Client: What do the target and the starting design look like, and how do they sit together?

The target, an S1 motif domain-containing protein from Amycolatopsis: MTNDAEWAAAKERFPIGSAVAAVVEQHLPFGMVVTLPGGLPALIDAISYRPGGEDVFDHSKWPATGESIEAVVADHRDRNRQIQLRVGPPVWEKTGSVRA

The starting design, an 80-residue minibinder: SEFKILVNAKHKVFKFIGKVPAKDLELFLSFIQSLMKHISKYIRKSKEATEEEKKILRKILIELKKAEEITIKLLKKANQ

Here is the predicted structure of the unmutated complex.
Amino acid sequence: MTNDAEWAAAKERFPIGSAVAAVVEQHLPFGMVVTLPGGLPALIDAISYRPGGEDVFDHSKWPATGESIEAVVADHRDRNRQIQLRVGPPVWEKTGSVRA
Amino acid sequence: SEFKILVNAKHKVFKFIGKVPAKDLELFLSFIQSLMKHISKYIRKSKEATEEEKKILRKILIELKKAEEITIKLLKKANQ
Repeated sequence: MTNDAEWAAAKERFPIGSAVAAVVEQHLPFGMVVTLPGGLPALIDAISYRPGGEDVFDHSKWPATGESIEAVVADHRDRNRQIQLRVGPPVWEKTGSVRA
Repeated sequence: SEFKILVNAKHKVFKFIGKVPAKDLELFLSFIQSLMKHISKYIRKSKEATEEEKKILRKILIELKKAEEITIKLLKKANQ
């Protein structure tokens, strides 16, 4: 993402709270790099990967590279023009539904 | 527990600080900033967190702010 117009369009296409399909590109110790529709990279932090509301401490059980997963847009980081995603509820939600 | 998850994530930040390759520093900064946001929201919104746990988490926020500053300086150096 290399200019303000493209970043603004990306934020419109992927608004916070929206459900997206993402393809896993890389595992890091602190999260997964994924690709959104149209080729835009995004990040799922290790603390934001909580399928069914549970943490996955064993990273060998994270989705494999190339696998498509369902996620929710959690944040837009203007500093590095990065979309952040989550799977499952954030840690501050004790109970409740995650809405796309 | 969610408290333990946040404490473990802070330990991961300090395990890797100074050891992250330049190409990954922006993503590492993103993790630090995301963790600080999660901790702040947990302190405000958790009905289960004790006052002792919140006090610990506030100290962790101070530590993470220092880690954020270090990582920003490393990013600036890498971009020289």

Consultant: All structures here are computer models, and the binding outcomes are predictions drawn from them. The binder uses mainly its first two helices. Helix 2 runs from the target's Arg77 and Arg79, past its Phe30, Asp45 and Ile47, to its Trp92. Helix 1 lies alongside, reaching the target's Pro29, Arg50 and Val91. Each candidate is compared with the parent sequence, meaning the best design so far.

Client: True or false: K45L would cost the binder some of its binding.

Consultant: False; it is predicted to gain binding. Lys45, in the binder's helix 2, rests against the target's Trp92, and so does leucine. A wholly nonpolar side chain probably suits that aromatic ring better. K45L joins the parent sequence.

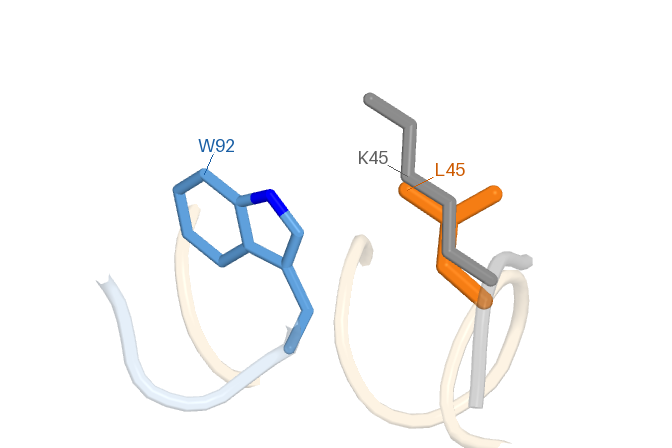
K45L beside the target's Trp92, with the old side chain gray, the new one orange and target residues blue. Each close-up shows one of several predicted models, with close polar atoms joined by dashes; the discussion ignores those that don't recur across predictions.

Client: Does the S30N candidate bind less well than the parent sequence?

Consultant: Yes, less well in the prediction. The binder's Ser30, in helix 2, hydrogen-bonds to the target's Arg77, Asn80 and Gln82. Asparagine keeps those partners, using its backbone for Arg77, and adds Arg79. The extra bonding brings no benefit, perhaps because this polar cluster fits a smaller residue better.

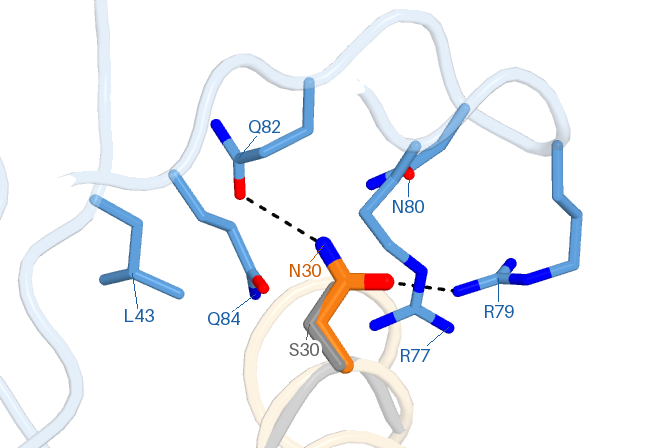
S30N with the target's Arg77, Arg79, Asn80 and Gln82.

Client: Is binding preserved with K41D?

Consultant: No, predicted binding is greatly reduced. Lys41, in binder helix 2, lies against the target's Trp92, which aspartate hardly reaches. The binder's Tyr42 gains contact with that ring, but its His38 loses it, and its Lys37 loses a salt bridge to the target's Asp75. A negative charge here may unsettle the neighboring contacts.

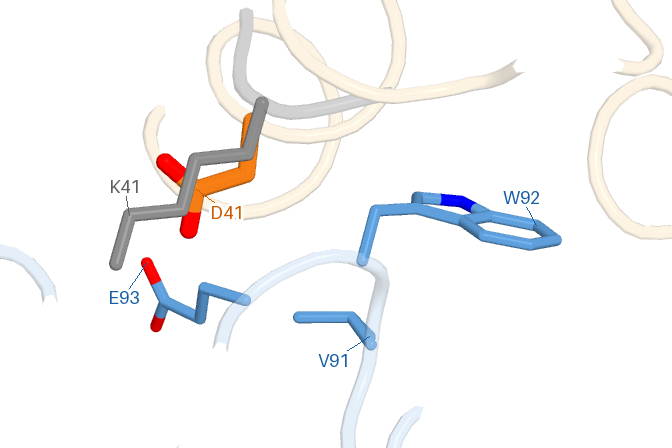
K41D with the target's Val91, Trp92 and Glu93.

Client: Does E2Q sacrifice binding strength?

Consultant: Yes, a great deal of predicted strength. In the parent sequence, Glu2 of helix 1 forms salt bridges with the target's Arg50 and Lys94 and touches its Val91. Neutral glutamine instead hydrogen-bonds to the target backbone at Val91 and Glu93. Both charge pairing and packing change, and this candidate cannot show whether either causes the drop.

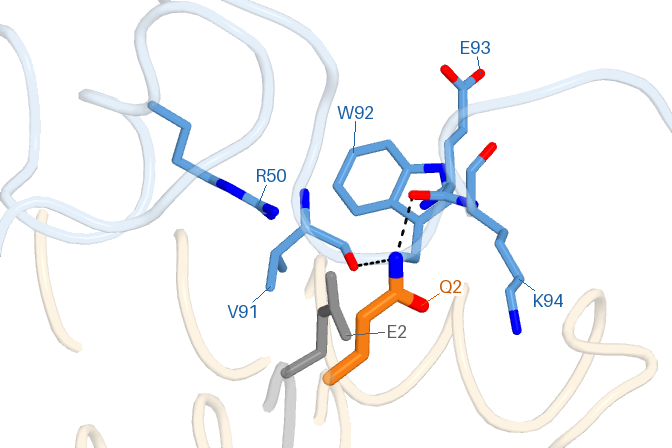
E2Q with the target's Arg50, Val91, Glu93 and Lys94.

Client: Does S30D give the target a stronger partner?

Consultant: No, a weaker one is predicted. Aspartate retains the serine's partners on the target, Arg77, Asn80 and Gln82, and adds a salt bridge to Arg79. The binder's Gln33 and His38 gain hydrogen bonds too. Since asparagine also fares worse, I infer that fit matters more here than added polar contacts.

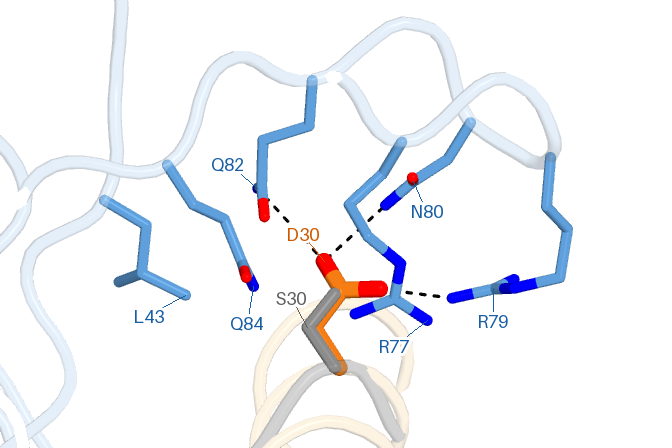
S30D with the target's Arg77, Arg79, Asn80 and Gln82.

Client: True or false: L29S would cost some binding.

Consultant: True, and the predicted loss is large. Leu29, in binder helix 2, only grazes the target's Arg79, and serine makes no lasting contact. The binder's Ser30 also switches a hydrogen bond from the target's Asn80 to Gln84. These small shifts hardly explain the loss; leucine, which favors helices more than serine does, may support the binder's own structure.

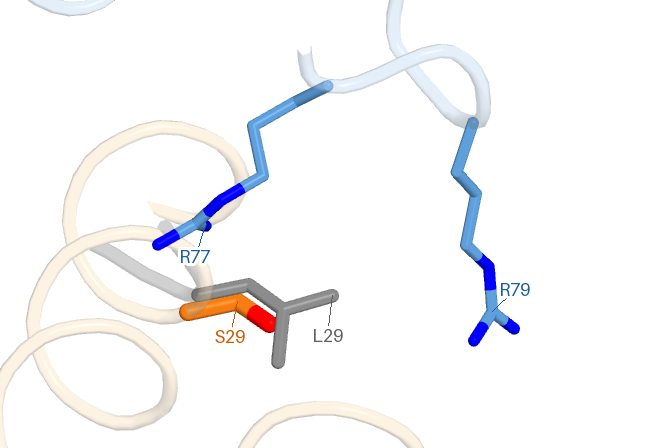
L29S with the target's Arg77 and Arg79.

Client: Does the K41E candidate bind less well?

Consultant: Yes, the model has it binding less well. Glutamate leans on the target's Trp92 as lysine does, but the binder's Leu6 loses the target's Val91, and its Ser30 loses a hydrogen bond to the target's Gln82. Both acidic replacements do harm, which suggests that negative charge is unwelcome here.

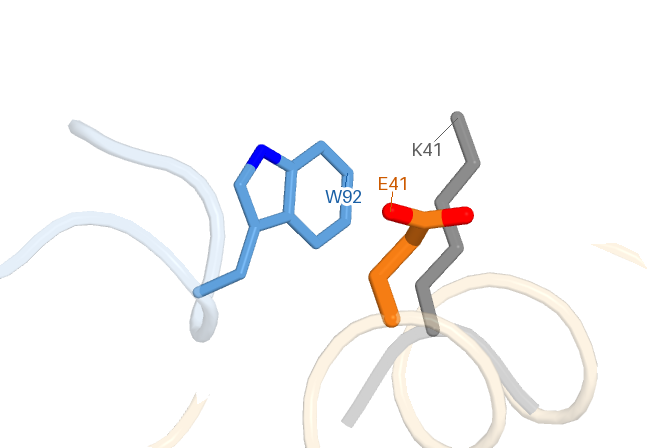
K41E beside the target's Trp92.

Client: Is binding preserved with F16L?

Consultant: Preserved and improved, by prediction. Phe16, in binder helix 1, touches the target's Pro29, while leucine touches both Pro29 and Phe30. The binder's Lys12 gives up a hydrogen bond to the target's Pro29 backbone, but it and the binder's Ala9 now meet the target's Phe57. The smaller side chain may let the helix settle more snugly on this hydrophobic patch. The parent sequence now carries K45L/F16L.

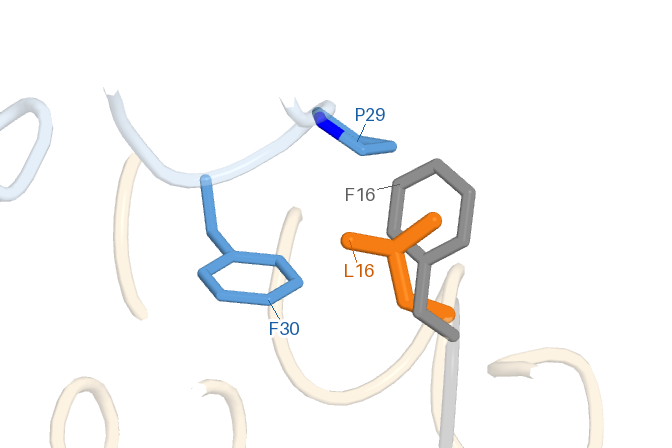
F16L with the target's Pro29 and Phe30.

Client: Does L75I sacrifice binding strength?

Consultant: No, predicted strength is preserved. The binder's position 75 is in helix 3, where leucine and isoleucine alike just brush the target's Arg79. A similar side chain at the edge of the interface plausibly changes little. Without a gain, the parent sequence stays as it is.

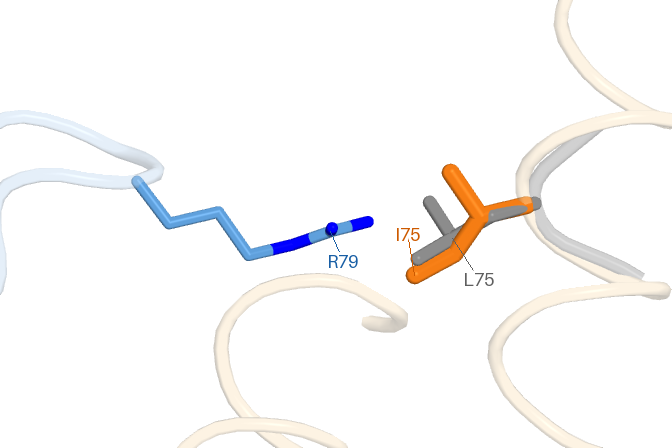
L75I beside the target's Arg79.

Client: Would K41S make a stronger partner for the target?

Consultant: No, an equivalent one in the model. Serine keeps the lysine's contact with the target's Trp92 and adds a hydrogen bond to its backbone. The binder's Val20 gains the target's Phe30, while helix 1 loses some packing. Apparently this position needs neither length nor positive charge.

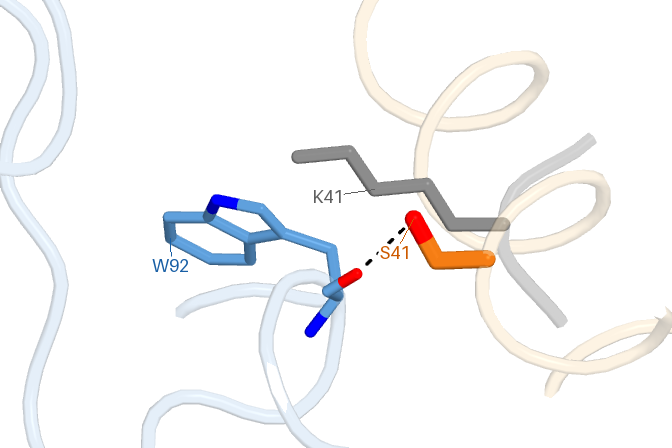
K41S beside the target's Trp92.

Client: True or false: E2R would cost some binding.

Consultant: False; binding is predicted to be retained. Arginine replaces the glutamate's salt bridge to the target's Arg50 with a close approach of like charges. However, it still contacts the target's Val91, lies against Lys94 and hydrogen-bonds to the Glu93 backbone. The salt bridge therefore looks dispensable. Packing on Val91, which glutamate and arginine share and glutamine lacks, may matter more.

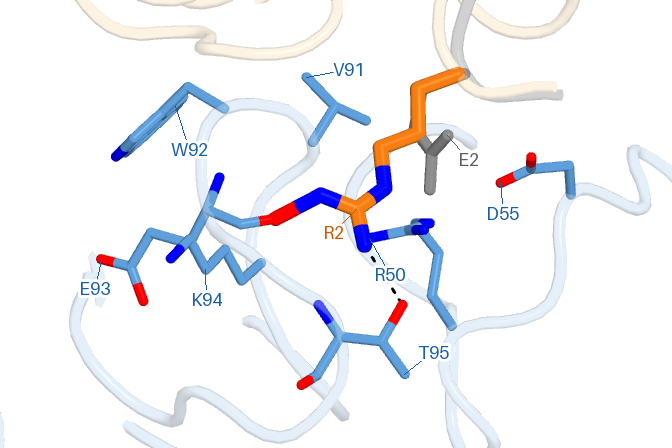
E2R with the target's Arg50, Val91, Glu93 and Lys94.

Client: Does the E26L candidate bind less well than the parent sequence?

Consultant: Yes, far less well in the prediction. The parent's Glu26, in helix 2, forms salt bridges with the target's Arg77 and Arg79. Leucine touches the target's Leu43, Asn80 and Gln82 but cannot pair with a charge. Nonpolar contact seems a poor exchange for an acid beside those arginines.

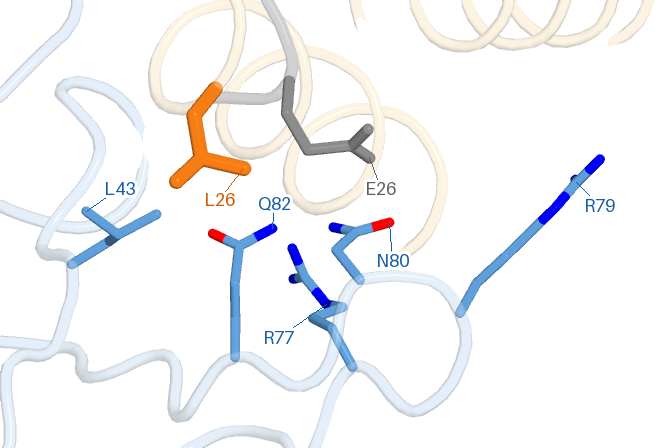
E26L with the target's Leu43, Arg77, Arg79, Asn80 and Gln82.

Client: Is binding preserved with K41W?

Consultant: Yes, it is expected to be essentially preserved. Tryptophan rests on the target's Trp92 as lysine does, while the binder's Glu2, Ile5 and Leu6 lose some packing. There seems to be room for a large ring, but no net reward.

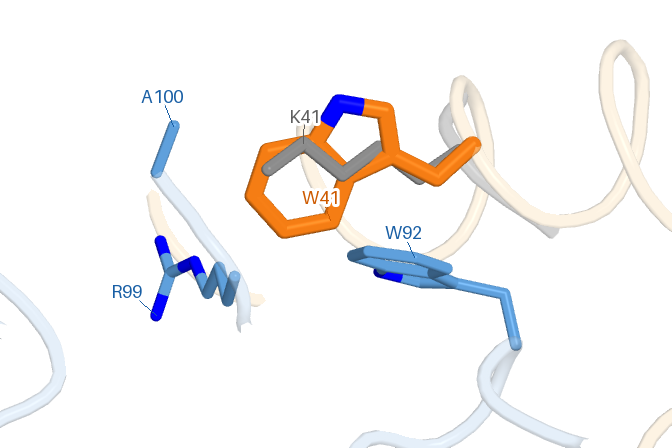
K41W with the target's Trp92, Arg99 and Ala100.

Client: Does K41I sacrifice binding strength?

Consultant: No, modeled strength holds. Isoleucine drops the lysine's contact with the target's Trp92 and finds no steady replacement. That contact thus appears optional, which points further to charge as the trouble with aspartate and glutamate. None of these substitutions displaces the binder's Lys41.

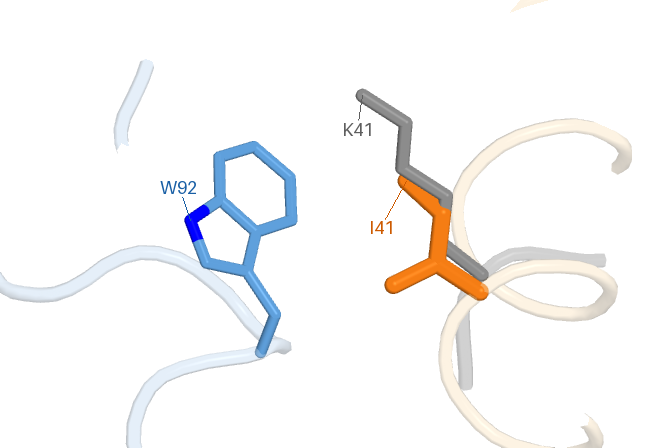
K41I beside the target's Trp92.

Client: Does F31M give the target a stronger partner?

Consultant: No, the prediction is a weaker one. The binder's Phe31, in helix 2, sits against the target's Phe30 and Asp45. Methionine keeps both and reaches the target's Phe57, though the binder's Leu27 loses the target's Leu28. A flat, rigid ring probably fills this space better than a flexible chain.

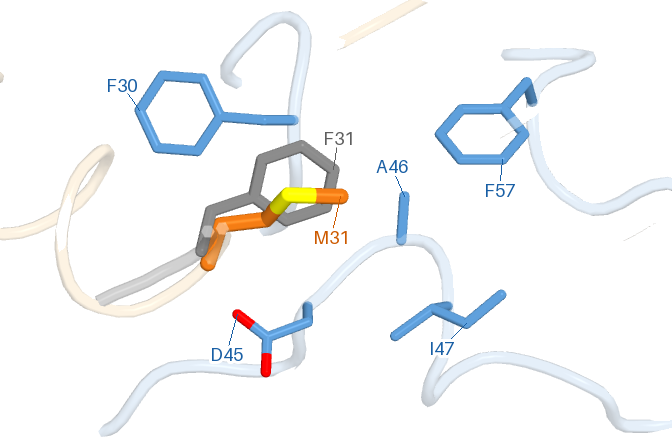
F31M with the target's Phe30, Asp45 and Phe57.

Client: True or false: F28I would cost some binding.

Consultant: True, much of the predicted binding is lost. Phenylalanine and isoleucine at this helix 2 position both touch the target's Phe30, and the binder's Glu26 loses contact with the target's Asn80. The contacts say little about so large a drop. Ring-to-ring packing may matter, or beta-branched isoleucine may fit the helix poorly.

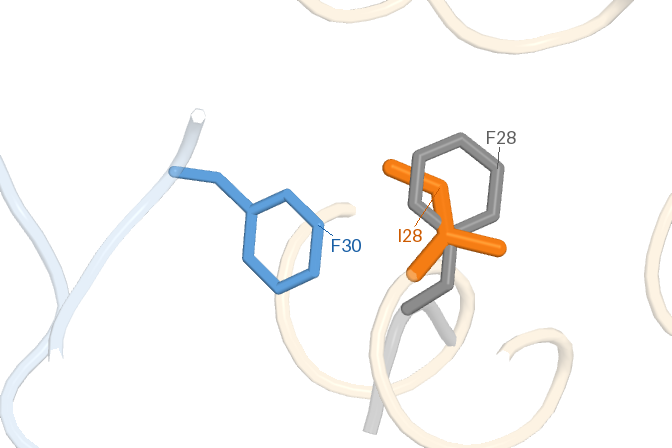
F28I beside the target's Phe30.

Client: Does the E48M candidate bind less well?

Consultant: No, just as well by prediction. Glu48, in the binder loop after helix 2, forms a salt bridge with the target's Lys94, whereas methionine has no stable partner. Charge pairs at an interface's edge often contribute little because water competes for them, which may apply here. The parent sequence keeps Glu48.

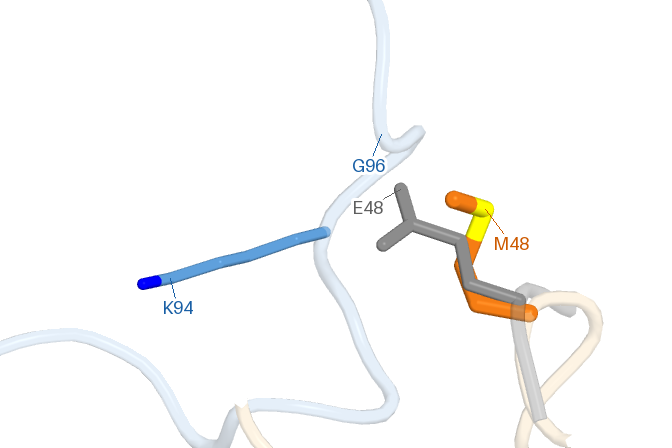
E48M with the target's Lys94 and Gly96.

Client: Is binding preserved with K12Y?

Consultant: No, predicted binding is reduced. Like Lys12 in binder helix 1, tyrosine contacts the target's Pro29 and Phe57, and it adds a hydrogen bond to the Pro29 backbone. The binder's Glu2, Ile5 and Leu6 lose packing, but they also do so in the harmless position 41 candidates, so the contacts leave this result unexplained.

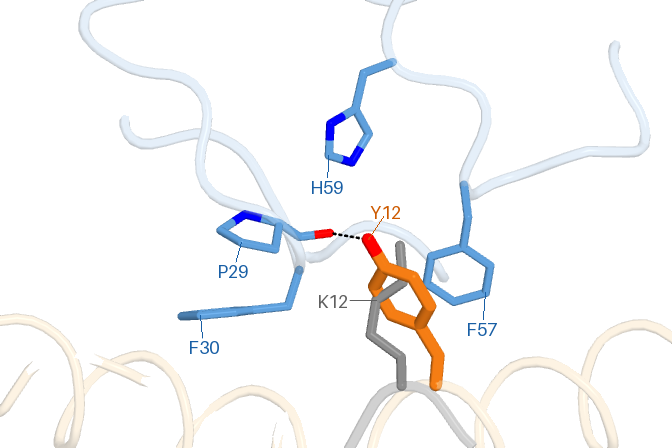
K12Y with the target's Pro29, Phe30 and Phe57.

Client: Does L6Y sacrifice binding strength?

Consultant: Yes, the predicted sacrifice is large. The binder's Leu6, in helix 1, nestles against the target's Val91, while tyrosine holds no steady contact. The binder's Glu2 loses its packing on the target's Val91 and Arg50 as well. The bulky ring may not fit, displacing the start of the helix.

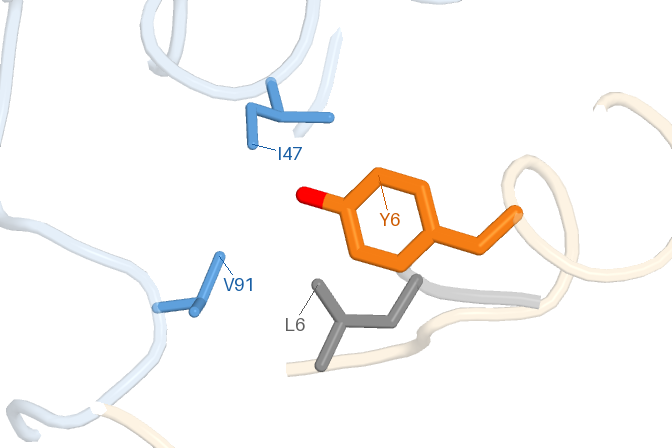
L6Y with the target's Ile47 and Val91.

Client: Which design comes out best overall?

Consultant: The K45L/F16L design, which has a confidently modeled interface and is predicted to bind far better than the starting design.

Its sequence is: SEFKILVNAKHKVFKLIGKVPAKDLELFLSFIQSLMKHISKYIRLSKEATEEEKKILRKILIELKKAEEITIKLLKKANQ

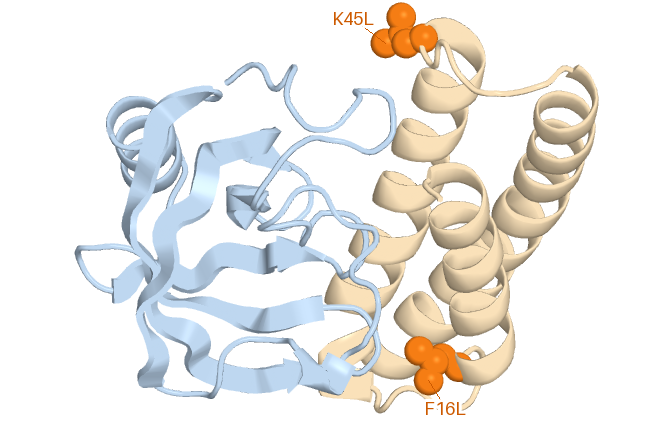
The whole final complex, with the target pale blue, the binder pale orange and the K45L/F16L side chains as orange spheres.

Client: What does this target want from a binder?

Consultant: The predictions favor well-fitted nonpolar side chains on its hydrophobic patches. Around the target's Pro29 and Phe30, that means leucine at binder position 16 and phenylalanine at 28 and 31. At the target's Val91 and Trp92, it means leucine at binder positions 6 and 45. Near the target's Arg77 and Arg79, they favor the binder's acidic Glu26, helix-friendly Leu29 and small, polar Ser30.

Binder position 2 takes glutamate or arginine, both of which reach the target's Val91. Position 41 accepts varied nonacidic residues, 48 can do without its salt bridge, and 75 tolerates isoleucine.

The predictions argue against acids at binder position 41, tyrosine at 6 or 12, glutamine at 2, leucine at 26, serine at 29, asparagine or aspartate at 30, and giving up the ring at 28 or 31. On this surface, they reward fit more reliably than an extra hydrogen bond or salt bridge.